# Substitutions in a nanobody against a Bacteroides DUF2141 protein

The target is a DUF2141 domain-containing protein from an unclassified Bacteroides.

Target sequence: MSGQSATLTIEITKIRFEKGWIRLGLYNHPDQFPVNPSRTYDFRKTSLKDGMMEIILDDILPGTYAISLLDDVNGNDQMDYKLVKIPGEGFGFSNNIKPGLKHPPYDQCSFLIPEGQYRIRIEMQYFGKKT

Starting nanobody, numbered sequentially along the chain: QVQLVESGGGLVQAGGSLRLSCAASGSISSALRMGWYRQAPGKQRELVAAILIMGVIRYADSVKGRFTLSRDNAKNTVYLQMNSLKPEDTAVYYCNVLFSDEYWGQGTQVTVSS

All structures and changes in binding described here are computed predictions, with no measurement to confirm them.

## Round 1: S100T

What does threonine do in place of Ser100, a CDR3 residue whose backbone hydrogen-bonds to that of the target's Gly100? Predicted binding is about the same, so serine stays. Thr100 bonds to the backbone of target Pro99 and rests on Phe127, apparently an even trade.

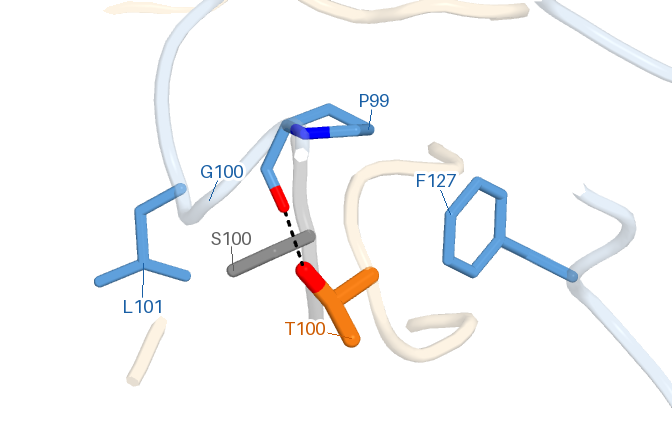
S100T, with the old side chain in gray, the new one in orange, and target Pro99, Gly100, Leu101 and Phe127 in blue. Each close-up shows one of several predicted models, with close polar atoms joined by dashes; only those that persist from model to model count as bonds in the text.

## Round 2: S100N

What if the same serine, beside target Gly100, becomes asparagine? The design ranks about level and is set aside. Asn100 keeps the backbone bond, which needs no particular side chain. A new contact between framework Leu47 and target Ile86 brings no evident benefit.

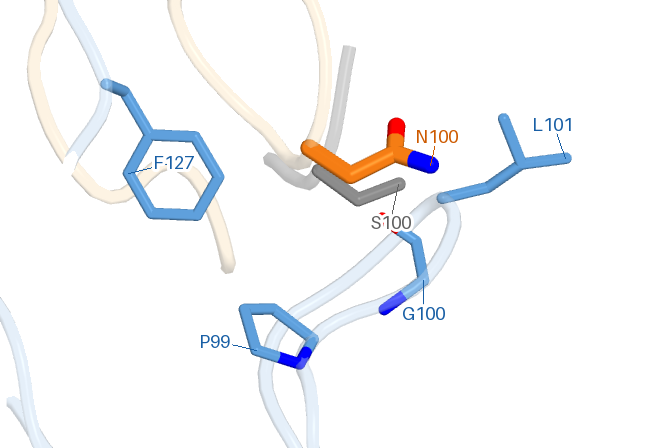
S100N beside target Pro99, Gly100, Leu101 and Phe127.

## Round 3: E102D

Glu102 in CDR3 lies against the target's Gly128. Does shortening it to aspartate matter? Computed binding holds roughly steady, and glutamate remains. Asp102 only grazes Gly128, which suggests that this contact contributes little.

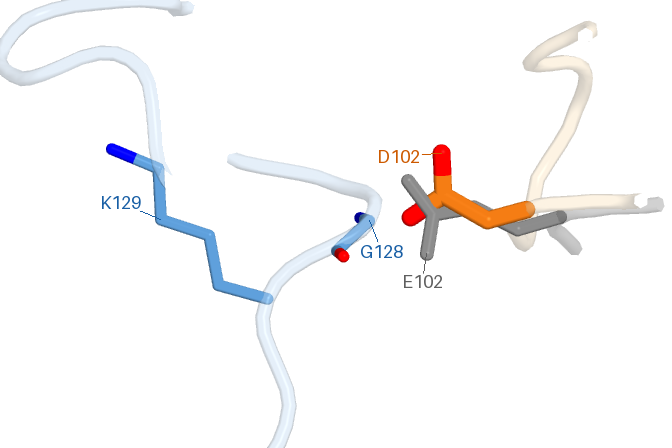
E102D near target Gly128 and Lys129.

## Round 4: S30T

In CDR1, Ser30 touches the target's His103. What comes of swapping it for threonine? Predicted affinity is essentially unchanged, so the starting design stands. Thr30 keeps His103 and also meets target Pro34, but an extra methyl group seems too small an addition to count.

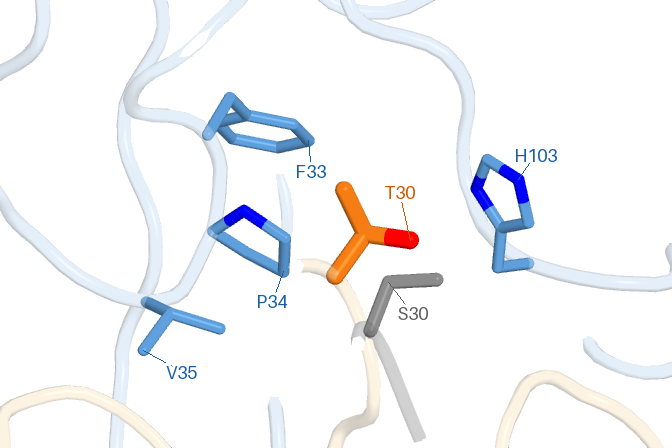
S30T with target Phe33, Pro34, Val35 and His103.

## Round 5: Y59M

Tyr59 in CDR2 has no lasting contact with the target. How does methionine fare there? Predicted binding is stronger, and this becomes the best design so far.

Met59 makes no consistent contact either. The nanobody's Met54 now touches target Gly25, so a small adjustment of the loop is possible, but the contacts do not really explain the gain.

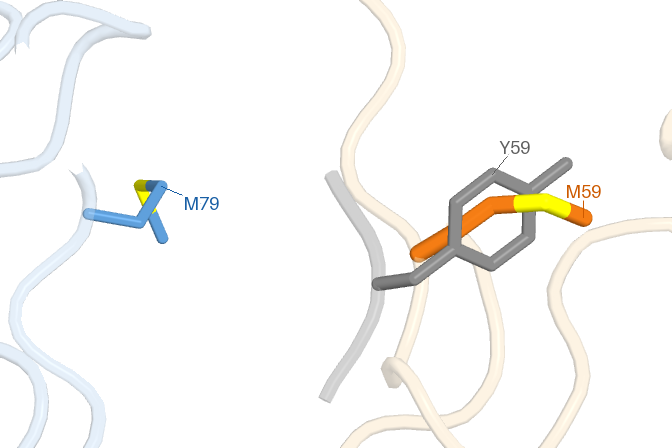
Y59M, shown with target Met79.

## Round 6: I53Q

Ile53 in CDR2 sits against the target's Pro34 and Phe91. What happens when it becomes glutamine? Computed binding goes down, and isoleucine stays. Gln53 still meets Pro34 but trades Phe91 for target Phe93. These neighbors are all nonpolar, so the amide probably gives up water without gaining hydrogen bonds in return.

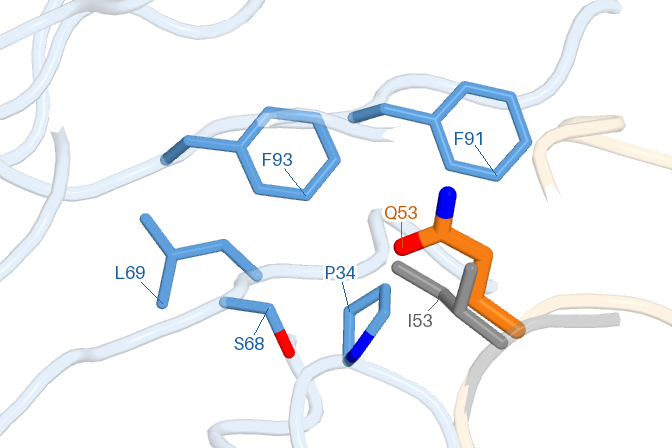
I53Q among target Pro34, Ser68, Leu69, Phe91 and Phe93.

## Round 7: S30D

In the best design so far, Ser30 both touches and hydrogen-bonds to target His103. How does aspartate compare? It ranks lower and is dropped.

Asp30 keeps a hydrogen bond to His103, adds a backbone bond with it and reaches target Lys102, while the nanobody's Val56 loses target Arg23. The local contacts look attractive, but stripping water from a short, charged side chain may cost more than they repay.

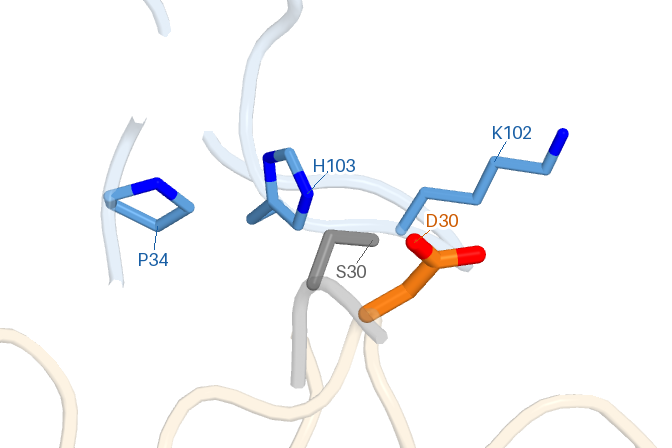
S30D next to target Pro34, Lys102 and His103.

## Round 8: S100G

The nanobody's Ser100 now leans on target Phe127. What if glycine removes its side chain altogether? Predicted affinity is higher, so S100G joins Y59M in the best design so far.

The new glycine makes a backbone hydrogen bond with the target's Gly100, and the nanobody settles into a different position. Its Ile53 gains target Val35, Met54 forms a backbone hydrogen bond to Arg23, and Phe99 reaches Lys102. In exchange, its Leu32, Ile53 and Met54 leave target Phe127, Pro34 and Gly25, respectively. Glycine's small size and flexible backbone may permit a fit that serine, threonine and asparagine do not.

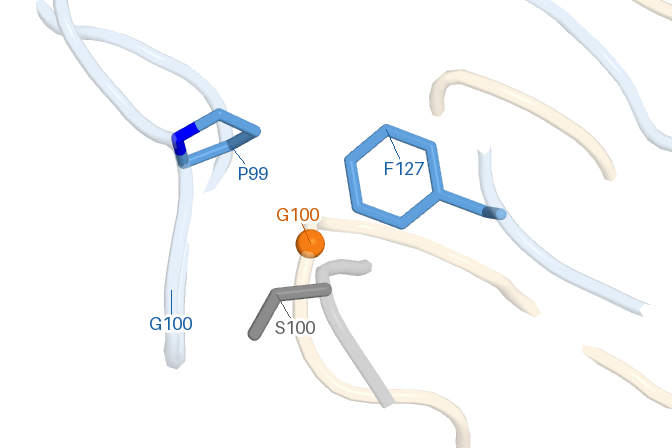
S100G beside target Pro99, Gly100 and Phe127.

## Round 9: A31D

Ala31 in CDR1 just brushes the target's Val35. What is the effect of aspartate here? Predicted binding is far weaker, and alanine is kept.

Asp31 presses on target Pro34 and Val35, and the nanobody moves. Its Ser30 loses target His103, Ile53 loses Val35, and Met54 loses its bond to Arg23. The likely problem is a charge placed against nonpolar side chains that cannot compensate for it.

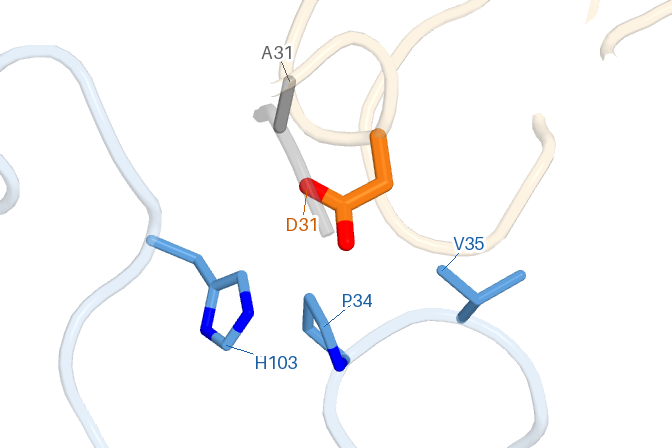
A31D with target Pro34, Val35 and His103.

## Round 10: S30Q

What does the longer, neutral glutamine do in place of the nanobody's Ser30, which rests on target His103? Computed binding goes up, and S30Q is carried forward with Y59M and S100G.

Gln30 lies against His103 and hydrogen-bonds both to it and to the backbone of target Phe33. Reach without charge is a plausible explanation: serine, threonine and aspartate are all shorter, and none makes this bridge between target loops.

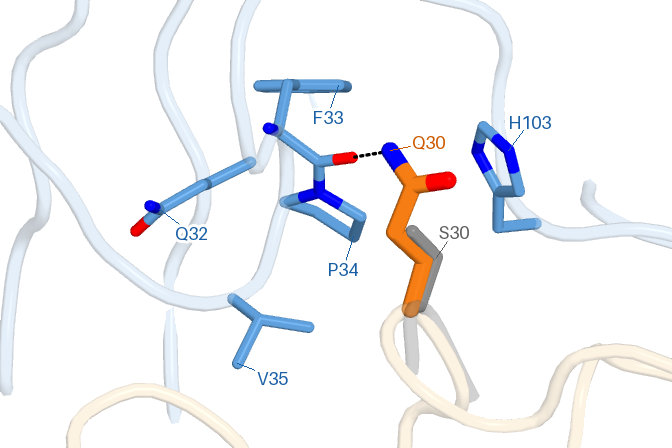
S30Q among target Gln32, Phe33, Pro34, Val35 and His103.

## Round 11: F99L

Phe99 in CDR3 spreads across the target's Leu101, Lys102 and His103. How does leucine do in its place? Predicted affinity is lower, so phenylalanine stays.

Leu99 forms a backbone bond with His103 but gives up the ring's packing. The nanobody's Asp101 also stops resting on target Gly100, and its Tyr103 loses a bond to Leu101, although Gln30 gains target Val35. The broad ring probably helps seat CDR3 along this target loop.

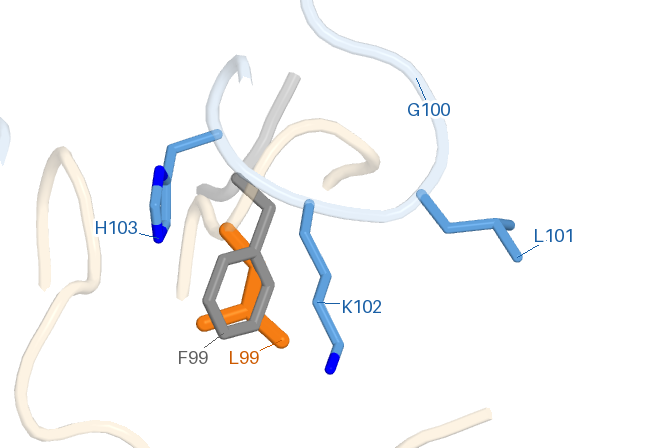
F99L along target Gly100, Leu101, Lys102 and His103.

## Round 12: I53W

The nanobody's Ile53 now contacts target Val35 and Phe91. What happens with tryptophan there? The design ranks much lower and is discarded.

Trp53 keeps both partners and extends to target Leu69, Leu70, Glu89 and Phe127. Around it, the nanobody's Leu32 trades target Phe91 for Pro34 and Phe127, Met54 loses Leu24, and Val56 loses Asp72. The bulky ring seems to win its contacts at its neighbors' expense. Taken with the glutamine result, this points to a site that suits a medium-sized nonpolar residue.

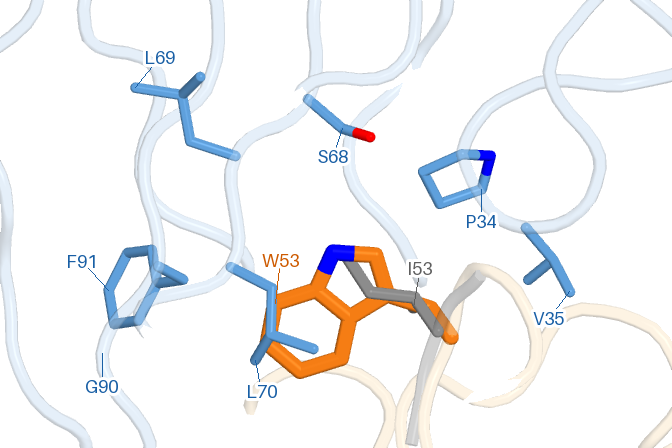
I53W surrounded by target Pro34, Val35, Leu69, Leu70 and Phe91.

## Round 13: L98I

Leu98 in CDR3 touches the target's Phe91 and Phe127. Does its isomer isoleucine behave differently? Predicted binding is weaker, and leucine remains. Ile98 holds on to Phe127 but not Phe91. Size and greasiness are nearly identical, so branching closer to the backbone is the probable cause.

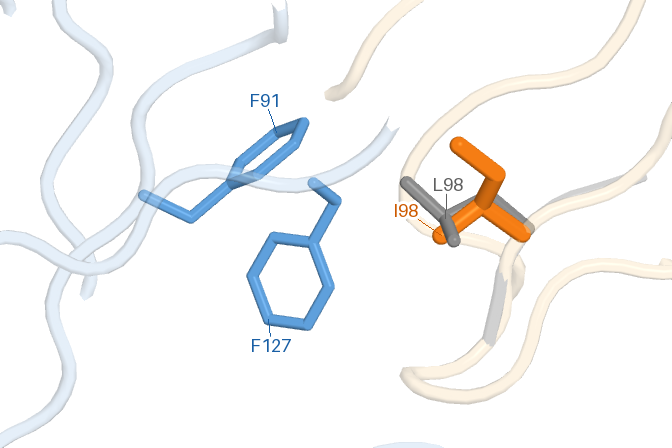
L98I with target Phe91 and Phe127.

## Round 14: L32F

Leu32 in CDR1 rests on the target's Phe91 and Phe93. What if it too becomes phenylalanine? Computed binding goes down sharply, so the substitution is not kept.

Phe32 retains both rings and adds target Pro99, Lys102, His103 and Phe127, but the nanobody is displaced. Its Gln30 gains target Lys102 while losing the hydrogen bonds to Phe33 and His103. Its Met54 gains a backbone bond with target Pro34, and its Ile53 leaves Val35. The larger side chain appears to fit only by upsetting the surrounding interface.

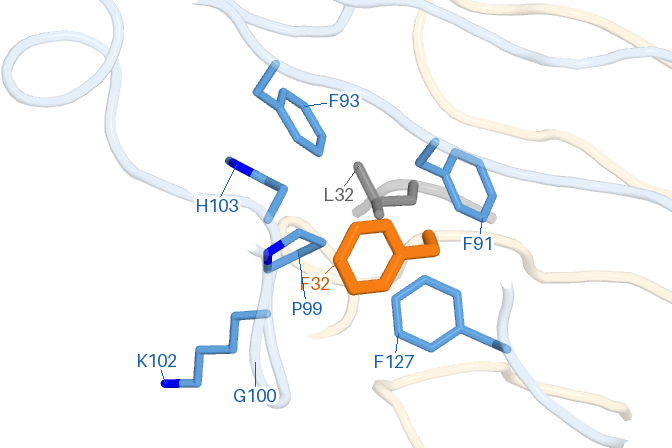
L32F among target Phe91, Phe93, Pro99, Lys102, His103 and Phe127.

## Round 15: Y103L

The nanobody's Tyr103 hydrogen-bonds to the backbone of target Leu101. What changes with leucine? Predicted affinity stays about where it was, and tyrosine is retained. Leu103 has no stable contact with the target, so the lost bond was probably worth little, perhaps because water can replace it.

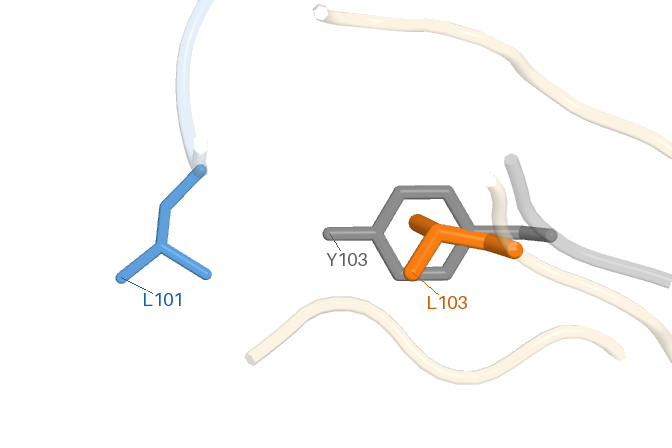
Y103L near target Leu101.

## Round 16: G100K

The nanobody's Gly100 only skims the target's Pro99, Gly100 and Phe127. How does lysine fare here? Predicted binding is much weaker, and glycine stays.

Lys100 lies against Phe127, and the nanobody changes position. Its Leu32 gains target Pro99 and Phe127, and its Met54 gains Gly25. However, Gln30 loses its bond to target His103, while Leu52 and Ile53 part from target Glu89 and Val35. A long, charged side chain with no acidic partner is likely hard to accommodate where the loops run so close.

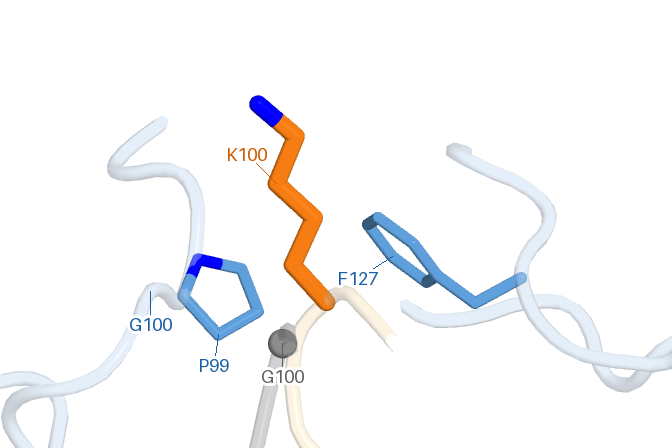
G100K beside target Pro99, Gly100 and Phe127.

## Round 17: L52G

Leu52 in CDR2 sits against the target's Leu70 and Glu89. What follows from replacing it with glycine? The design ranks lower, so leucine is kept.

Gly52 makes no sustained contact. The nanobody's Met54 also loses target Leu70 and its bond to Arg23, and Val56 loses target Asp72. Leucine probably both fills space and steadies the rest of CDR2.

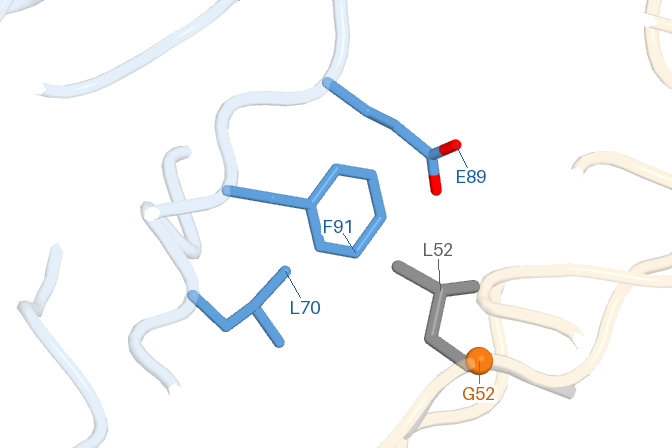
L52G with target Leu70, Glu89 and Phe91.

## The final design: S30Q, Y59M and S100G

The best design overall combines S30Q, Y59M and S100G. It ranks far higher than the starting nanobody, and its interface is predicted with confidence.

Final sequence: QVQLVESGGGLVQAGGSLRLSCAASGSISQALRMGWYRQAPGKQRELVAAILIMGVIRMADSVKGRFTLSRDNAKNTVYLQMNSLKPEDTAVYYCNVLFGDEYWGQGTQVTVSS

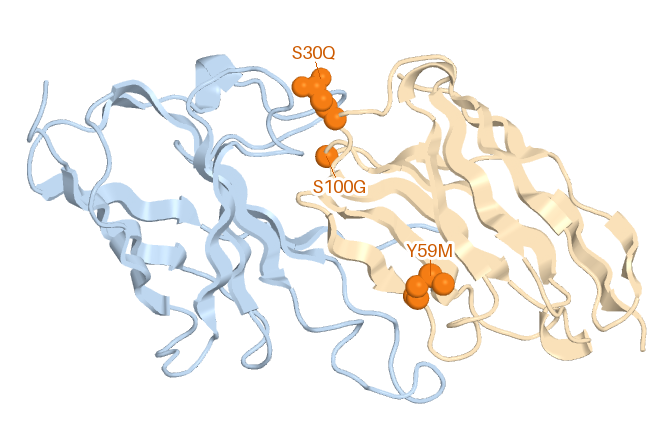
The final complex, with the target in pale blue, the nanobody in pale orange, and the S30Q, Y59M and S100G sites as orange spheres.

## What this target wants from a binder

The predictions favor medium-sized nonpolar side chains on the aromatic patch formed by target Phe91, Phe93 and Phe127. The nanobody's Leu32, Ile53 and Leu98 fill that role. Beside them, its Leu52, Met54 and Val56 cover the surface around target Leu70, and its Arg33 and Arg58 form salt bridges with Glu89. Of this second group only Leu52 was varied, so the importance of the others is inferred from the modelled structure.

Along the target's loops, the predictions favor a long, neutral hydrogen-bonding residue at nanobody position 30, an aromatic ring at 99 and glycine at 100. Methionine is preferred to tyrosine at 59 for unclear reasons, while 102 and 103 tolerate the substitutions tried.

They disfavor aspartate at nanobody positions 30 and 31, lysine at 100, a polar amide at 53 and bulky rings at 32 or 53. They also argue against removing the side chain at 52 or moving the branch at 98. A substitution that adds contacts of its own can still lower predicted affinity, so check what its neighbors lose.